# VH and VL swaps against a Clostridium DUF3298 domain-containing protein

A lone glutamate in a loop, with phenylalanines and prolines close by in the sequence, is the most distinctive feature of this site: one negative charge in largely greasy surroundings. The target is a DUF3298 domain-containing protein from Clostridium, and the binder is an antibody Fv, made of a VH and a VL chain.

Target: MRQPHFKILFYKGNLLVLDLIGYYSKLNEDSVFQVRKTLIINLITGKLHEIKDLFTDGSKWNVSINKIISQMIKEDPQYEFIFPHSFKGIDKNQDFYIDNKNLYIYYHPGEIAPKAAGFVAFTIPFKTIEKVMNKDGELYKLLNS

Starting design: VH: EVQLLESGGDLIQPGGSLRLSCAASGVILSRYAMSWVRQAPGKGLEWVSIIFAPGLIHYADSVKGRFTISRDNSKNTLYLQMHSLRAEDTAVYYCARVRMLKGMVVWGKGTTVTVSS VL: DIVMTQSPSFLSASVGDRVTITCRASQGIYSYLAWYQQKPGKAPKLLIQAASTLQSGVPSRFSGSGSGTEFTLTISSLQPEDFATYYCQQYVNHHLTFGQGTKVEIK

Predicted structure:
Amino acid sequence: MRQPHFKILFYKGNLLVLDLIGYYSKLNEDSVFQVRKTLIINLITGKLHEIKDLFTDGSKWNVSINKIISQMIKEDPQYEFIFPHSFKGIDKNQDFYIDNKNLYIYYHPGEIAPKAAGFVAFTIPFKTIEKVMNKDGELYKLLNS
Amino acid sequence: EVQLLESGGDLIQPGGSLRLSCAASGVILSRYAMSWVRQAPGKGLEWVSIIFAPGLIHYADSVKGRFTISRDNSKNTLYLQMHSLRAEDTAVYYCARVRMLKGMVVWGKGTTVTVSS
Amino acid sequence: DIVMTQSPSFLSASVGDRVTITCRASQGIYSYLAWYQQKPGKAPKLLIQAASTLQSGVPSRFSGSGSGTEFTLTISSLQPEDFATYYCQQYVNHHLTFGQGTKVEIK
């Protein structure tokens, strides 16, 4: 029997990145499906960070991220299982997490690919998006403290 | 240049099992989506199965539960394991490299499977 | 599964004729449609990708058009080597269904 639990994805100084893991099944099916919610936590204030907190206001950061992901889907054969035209861009509440090197954008089973593909994740090195990152922001300082 | 070469086609009795192979050269097979397609004598093309680079697999309903697509990355080879063979499985079997923005861009030469009592 | 229906199933034509083959999808497939040529005893060969883009090395007498549910393959001036069976195929999803084929025969 699977039980809800959590994993620490990244921990540095006062920054904690948690992966909350739950499970569900549909009626009349034996399949068990995993559900995730990631939390990016400032341990001093208790603030839960959103993806926008990485970026400078007005920087067109979502355009930059959407361009990178679209290019990955178009050119990297590892992503050919993604349904054509299924990626419509990231949204304001996009599921994501971070470590000291990368932004990870992820989708739940069935969102942009068949459920059997599981979670689909895109790894975006901070180096490739540093131009739009807010180096004066709280979250950036937490990553680099 | 990418080349695909199928083998393992044979004459087999109904209910039998057979494994087809598709050897690839000029490409790292595990980096791409690969598919099996069959063609019964005098009939059209019928898609059979696909495996994507990360390992996601789909089958046509007509073969689901009887056929298994797989690959051996060390041998750069795609397989189709067939069980519970039926007369309607008689066909030339092709392997193909798939590009999901383009179609089946490379085809093998085919291998013939005959299921007959 | 998305059903692909070709018309006609058979076509008799002379060298030099303009030939048009149609393919209808049972639901929208955008432009994720390929055309293949197959000669007797040979593997299929990709002619056209994305409904209208010719593969490298395919003669310019071949062209494709359409989107959504209706697609055409045209051979502007039929040559002796073009007598073959032609298949359309959708690849909008992971079940890569083919049309039933169109055999082009010499008249």

Residues are numbered sequentially along each chain. The glutamate is target Glu80. In the starting design, VH Arg99 (CDR-H3) forms a salt bridge with it, and VH Met100 adds a backbone hydrogen bond. VH Phe52, Pro54 and Leu56 (CDR-H2) cover target Phe81, while VH Tyr32 (CDR-H1) sits on target Pro77. On the other side, VL Tyr30 and Tyr32 (CDR-L1) meet target His85, and VL His94 (CDR-L3) reaches Phe81, Phe83 and Pro114.

Structures and outcomes alike are computed: every gain, loss or tie below is an estimate, not a measurement. Each variant is compared with the baseline, the best design so far, and replaces it only if it is predicted to do better.

## VH M100R + VL Y30R

Per the run, VH M100R + VL Y30R appears to compromise predicted binding, so the baseline stays. Met100, in CDR-H3, has a backbone hydrogen bond to target Glu80. Arg100 gives that up, and its side chain hydrogen-bonds to the backbone of Ile73 instead. In CDR-L1, Arg30 still covers His85 and adds a hydrogen bond to it, but VL His94 loses Phe83. The lost hold on Glu80 may matter, though the pair cannot be separated.

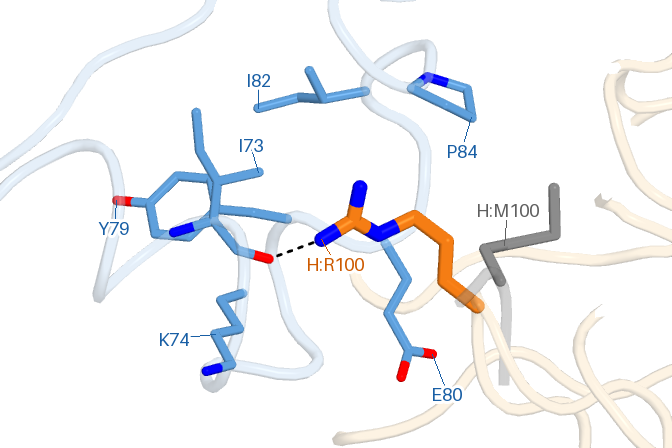
VH M100R near target Ile73, Glu80 and Pro84, with the old side chain gray, the new one orange and the target blue. In every panel, a dashed line is a polar contact in that particular model; the text goes by what most predictions agree on, which may be fewer bonds.

## VH L56V + VL Y32T

For the VH L56V + VL Y32T variant, the computed estimate is weaker binding than the baseline, which is kept. Leu56, in CDR-H2, lies against target Phe81, Ala116 and Ala117; Val56 keeps only Ala117. In CDR-L1, Tyr32 touches Pro84 and His85 and hydrogen-bonds to His85, while Thr32 retains just the packing on His85. Both new side chains are smaller, which probably explains the thinner contact.

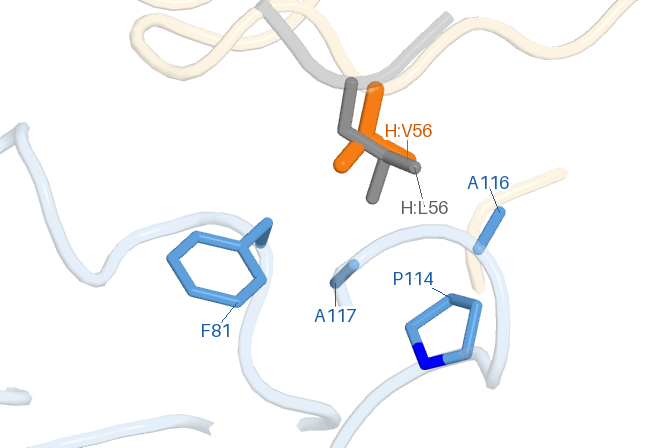
VH L56V beside target Phe81, Pro114, Ala116 and Ala117.

## VH M100R + VL Y91H

Looking at VH M100R + VL Y91H, the predicted binding verdict is favorable, and this variant becomes the baseline. Here Arg100 keeps the backbone hydrogen bond to target Glu80, while its side chain adds another to Glu80's own backbone and reaches Pro84. VL Tyr91, in CDR-L3, only grazes Pro84, and His91 makes no steady contact. Arginine's long, polar side chain plausibly supplies the gain, but no variant tests it alone.

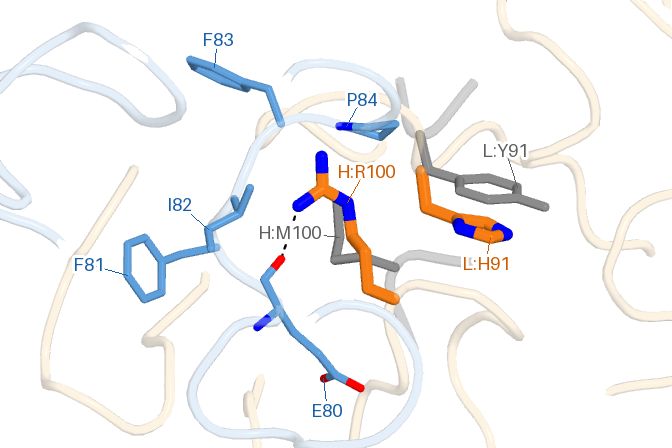
VH M100R + VL Y91H around target Glu80, Phe81, Ile82, Phe83 and Pro84.

## VH R100M + VL V92Y

With VH R100M + VL V92Y, predicted binding holds steady versus the baseline, which stays in place. Met100 loses the side-chain hydrogen bond to Glu80's backbone and the contact with Pro84. In CDR-L3, Val92 packs against Pro84, whereas Tyr92 merely skims Phe83 and Pro84. VH Leu101 gains contact with Pro84, which may offset part of the loss.

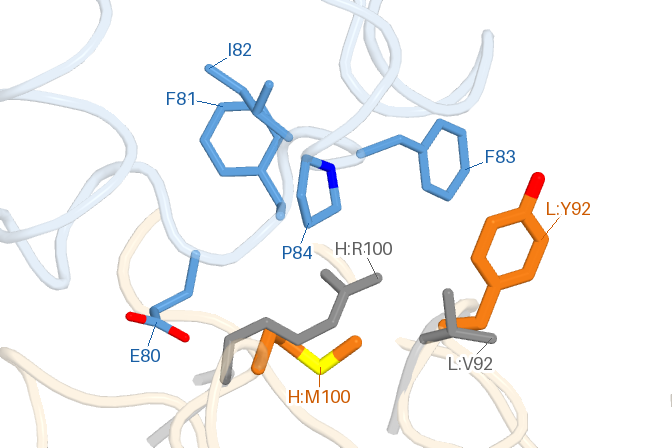
VH R100M + VL V92Y around target Glu80, Phe81, Ile82, Phe83 and Pro84.

## VH P54L + VL Y32H

In comparison to the baseline, the binder carrying VH P54L + VL Y32H shows a large predicted loss of affinity for the target, so it is dropped. The contacts do not explain this. In CDR-H2, Leu54 keeps Pro54's hold on Phe81 and adds Gln78. In CDR-L1, His32 stays on Pro84 and trades its packing on His85 for a hydrogen bond.

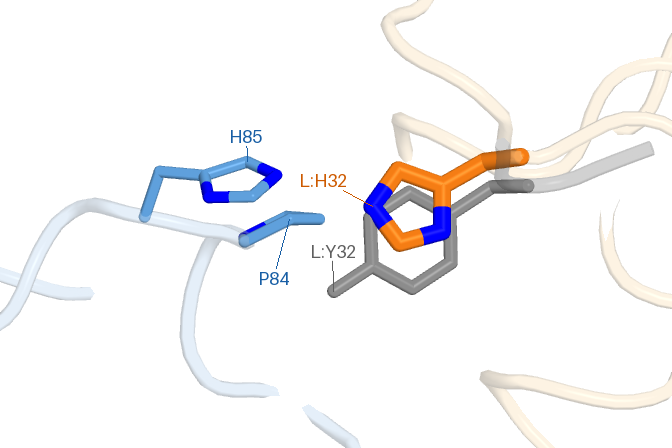
VL Y32H beside target Pro84 and His85.

## VH Y32M + VL Y32M

Per the run, VH Y32M + VL Y32M appears to compromise predicted binding severely, and the baseline stands. These are two different positions that share a number. In CDR-H1, Met32 still rests on target Pro77, as Tyr32 does. In CDR-L1, Met32 keeps Pro84 but loses His85, and VH Arg100 also lets go of Pro84. Those lost contacts are a plausible cause, though modest for so large a drop.

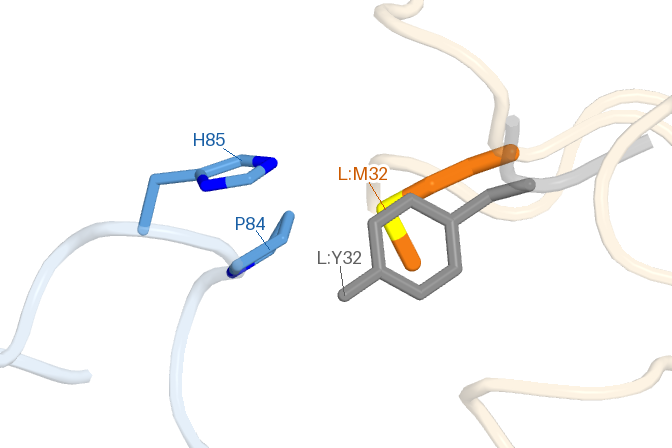
VL Y32M beside target Pro84 and His85.

## VH F52K + VL Y30D

The VH F52K + VL Y30D variant is predicted to bind far less strongly than the baseline, which is retained. Phe52, in CDR-H2, covers target Glu80 and Phe81; VL Tyr30 covers His85. The model does not place the variant reliably, so its new contacts cannot be read. Lysine's charge could suit Glu80, but the swap removes the aromatic surface facing Phe81, a likely cost.

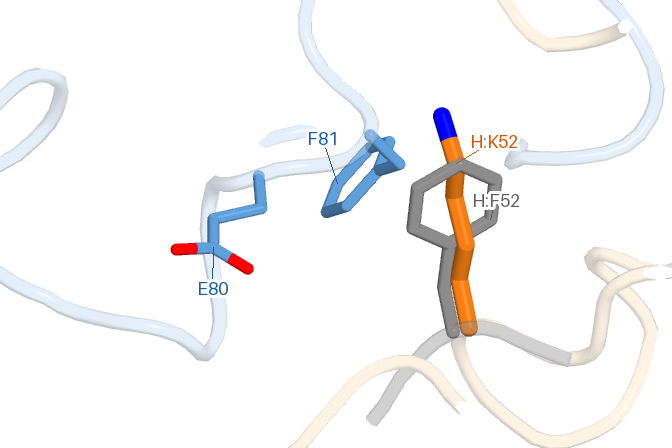
VH F52K laid onto the earlier design's pose, with target Glu80 and Phe81.

## VH A33K + VH F52V

Looking at VH A33K + VH F52V, the predicted binding verdict is strongly unfavorable, and the baseline is unchanged. Ala33, in CDR-H1, barely reaches target Glu80, while Phe52 covers Glu80 and Phe81. Again the variant's pose is too uncertain to interpret. Valine is greasy like phenylalanine but much smaller, so it probably covers less of Phe81. The effect of Lys33 cannot be separated.

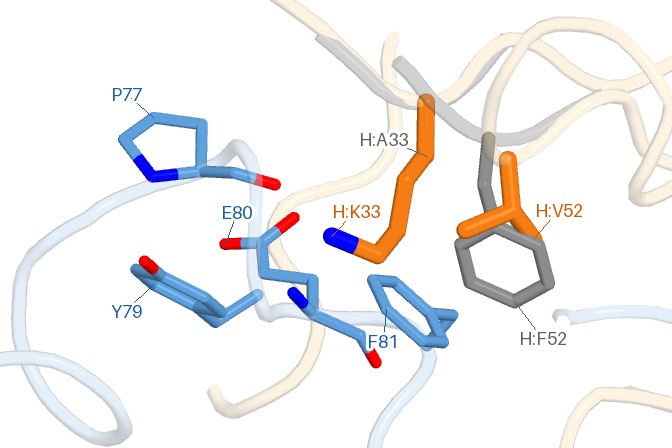
VH A33K + VH F52V laid onto the earlier design's pose, with target Pro77, Tyr79, Glu80 and Phe81.

## VH P54T + VL Y32F

With VH P54T + VL Y32F, predicted binding deteriorates sharply versus the baseline, which remains. Pro54 packs against target Phe81, and VL Tyr32 against Pro84 and His85. Phe32 differs from tyrosine only by the missing hydroxyl, while Thr54 is a more polar side chain than proline. With no dependable pose for the variant, the contacts offer no explanation.

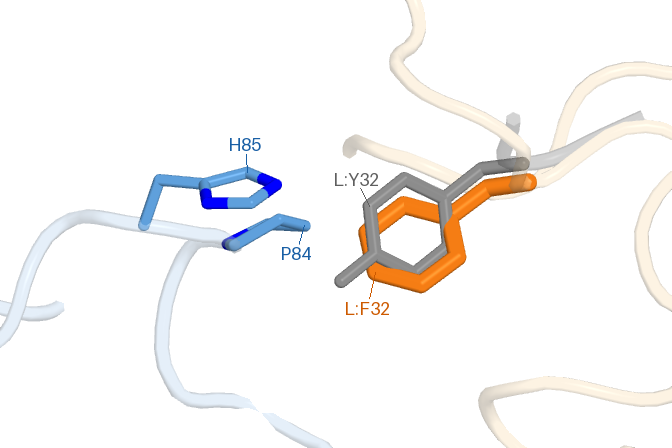
VL Y32F laid onto the earlier design's pose, with target Pro84 and His85.

## VH P54D + VL Y30F

In comparison to the baseline, the binder carrying VH P54D + VL Y30F shows a large predicted loss of affinity for the target and is not carried forward. Pro54 sits on target Phe81 and VL Tyr30 on His85; where their replacements settle is unclear. Asp54 brings a negative charge to a greasy contact, which is likely unhelpful. Charge cannot be the whole story, since uncharged replacements here also come with large losses.

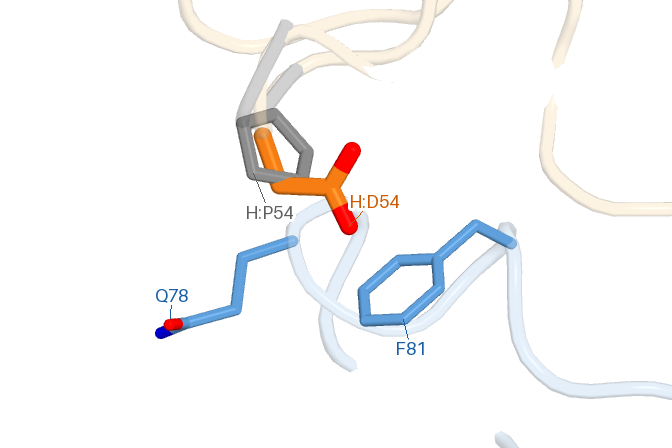
VH P54D laid onto the earlier design's pose, with target Gln78 and Phe81.

## VH H58F + VL V92Y

Per the run, VH H58F + VL V92Y appears to boost predicted binding, and it becomes the baseline. His58, in CDR-H2, only brushes target Pro114, whereas Phe58 packs against it. In CDR-L3, Tyr92 packs on Pro84, as Val92 does. The greasier aromatic ring at VH 58 probably suits Pro114 better, but the two swaps arrive together and the credit stays shared.

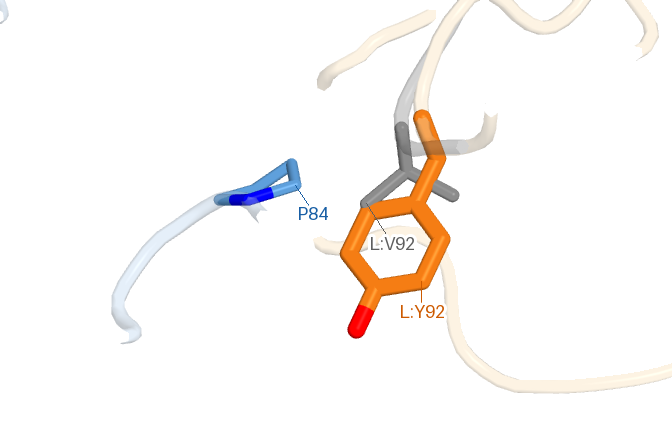
VL V92Y beside target Pro84.

## VH I28T + VL Y30R

The VH I28T + VL Y30R variant is predicted to bind less strongly than the baseline, which is kept. Neither Ile28 nor Thr28, in CDR-H1, has a steady contact with the target. VL Arg30 packs on His85, just as Tyr30 does. The contacts therefore do not account for the loss, although Y30R also belongs to the weaker first variant.

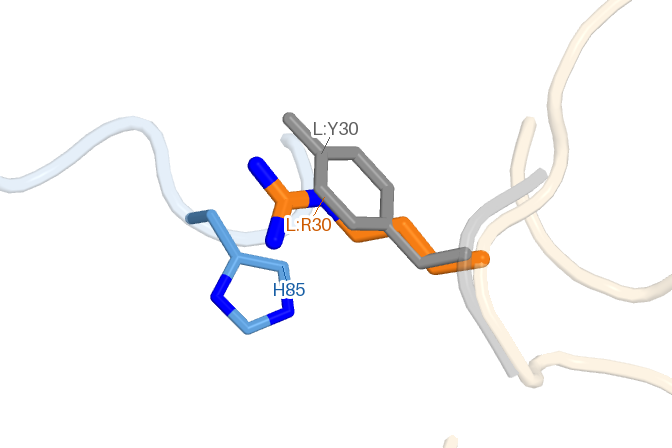
VL Y30R beside target His85.

## VH A33E + VH R99Y

Looking at VH A33E + VH R99Y, the predicted binding verdict is strongly unfavorable, so the baseline holds. Arg99, in CDR-H3, forms the salt bridge with target Glu80, and Ala33 lies at the edge of the same residue. The variant has no reliable pose. Even so, the pair removes a positive charge and adds a negative one near an acidic residue, which is expected to be costly.

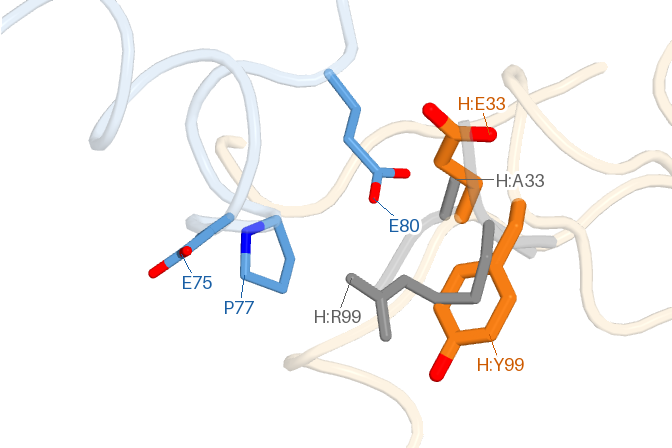
VH A33E + VH R99Y near target Glu75, Pro77 and Glu80.

## VH L56W + VH F58V

With VH L56W + VH F58V, predicted binding deteriorates sharply versus the baseline, which is retained. Trp56 keeps Leu56's contacts with target Phe81, Ala116 and Ala117 and adds Pro114. Val58, however, has no steady contact, while Phe58 packs on Pro114. Valine is probably too small to replace that ring, and Trp56's extra contact does not make up the difference.

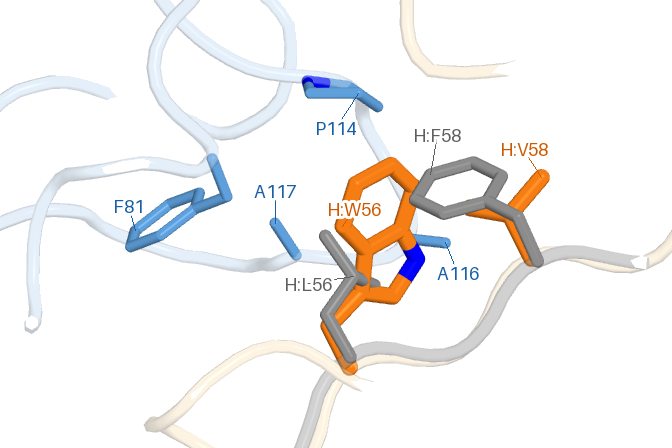
VH L56W + VH F58V beside target Phe81, Pro114, Ala116 and Ala117.

## VH Y32H + VL Y32R

In comparison to the baseline, the binder carrying VH Y32H + VL Y32R shows a large predicted loss of affinity for the target, and the baseline stays. In CDR-H1, His32 only skims target Pro77, where Tyr32 packs. In CDR-L1, Arg32 keeps Pro84 but loses His85. Weaker contact on both chains is a plausible cause.

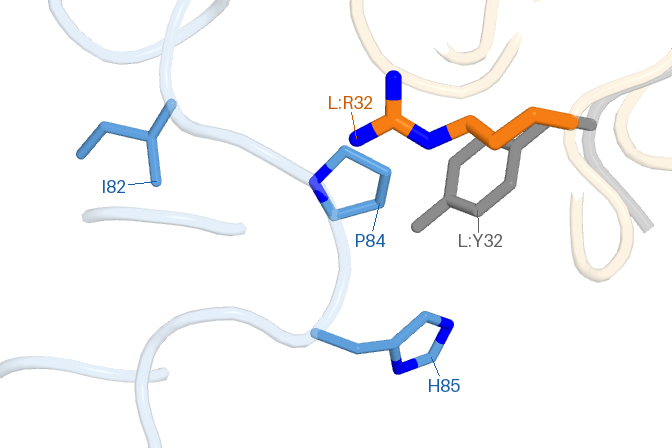
VL Y32R near target Ile82, Pro84 and His85.

## VH P54G + VL Y32G

Per the run, VH P54G + VL Y32G appears to compromise predicted binding severely, and the baseline is unchanged. Pro54 packs on target Gln78 and Phe81, and VL Tyr32 on Pro84 and His85. Neither glycine makes a steady contact. Glycine has no side chain to offer, which likely explains the emptied positions.

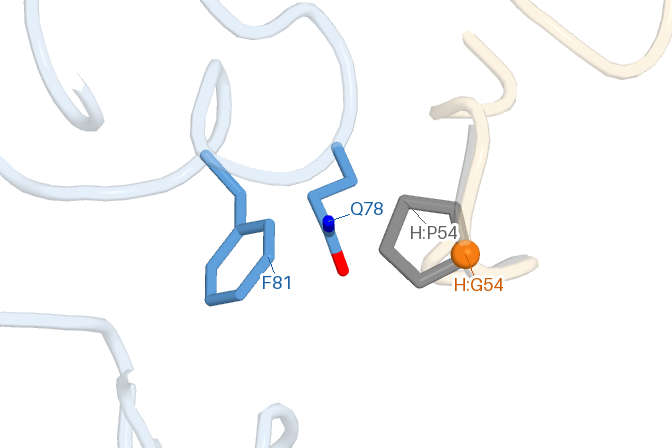
VH P54G beside target Gln78 and Phe81.

## The final design

The best design overall is the baseline set by VH H58F + VL V92Y, which also carries VH M100R and VL Y91H. It is predicted to bind far better than the starting design, with moderate confidence in its modelled interface.

Final design: VH: EVQLLESGGDLIQPGGSLRLSCAASGVILSRYAMSWVRQAPGKGLEWVSIIFAPGLIFYADSVKGRFTISRDNSKNTLYLQMHSLRAEDTAVYYCARVRRLKGMVVWGKGTTVTVSS VL: DIVMTQSPSFLSASVGDRVTITCRASQGIYSYLAWYQQKPGKAPKLLIQAASTLQSGVPSRFSGSGSGTEFTLTISSLQPEDFATYYCQQHYNHHLTFGQGTKVEIK

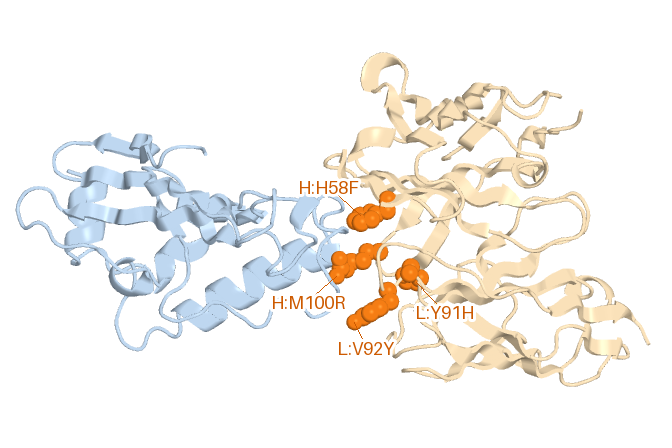
The whole final complex, target pale blue and binder pale orange, with the side chains that differ from the start as orange spheres.

## What this target wants from a binder

The predictions favor positive charge from CDR-H3 at Glu80. Arg99 supplies the salt bridge, and its only replacement, made alongside A33E, comes with a large loss. Arg100 helps when it holds Glu80, as in the final design, but its record depends on its partner swaps. Near this glutamate, an added acid looks like a poor choice. Ala33 is best left small, since both charged replacements sit in much weaker variants.

CDR-H2 needs greasy side chains that fit. Phe52 covers Glu80 and Phe81, and neither lysine nor valine stands in for it. Leu56 suits Phe81, Ala116 and Ala117; smaller valine and larger tryptophan both appear in losing pairs. Phenylalanine at 58 looks better than histidine or valine against Pro114. Pro54 is best kept: leucine, threonine, aspartate and glycine all accompany large losses, though always with a VL swap, and leucine's contacts look sound.

The CDR1 tyrosines also deserve protection. VH Tyr32 serves Pro77, while VL Tyr30 and Tyr32 serve His85, with VL Tyr32 also covering Pro84. Every variant that changes them is predicted to be weaker, but none changes one alone, so their separate worth is unsettled. In CDR-L3, Tyr92 can pack on Pro84, but its advantage over valine is unproven. VL His94 touches Phe81, Phe83 and Pro114 and is never swapped, so keeping it is the cautious choice.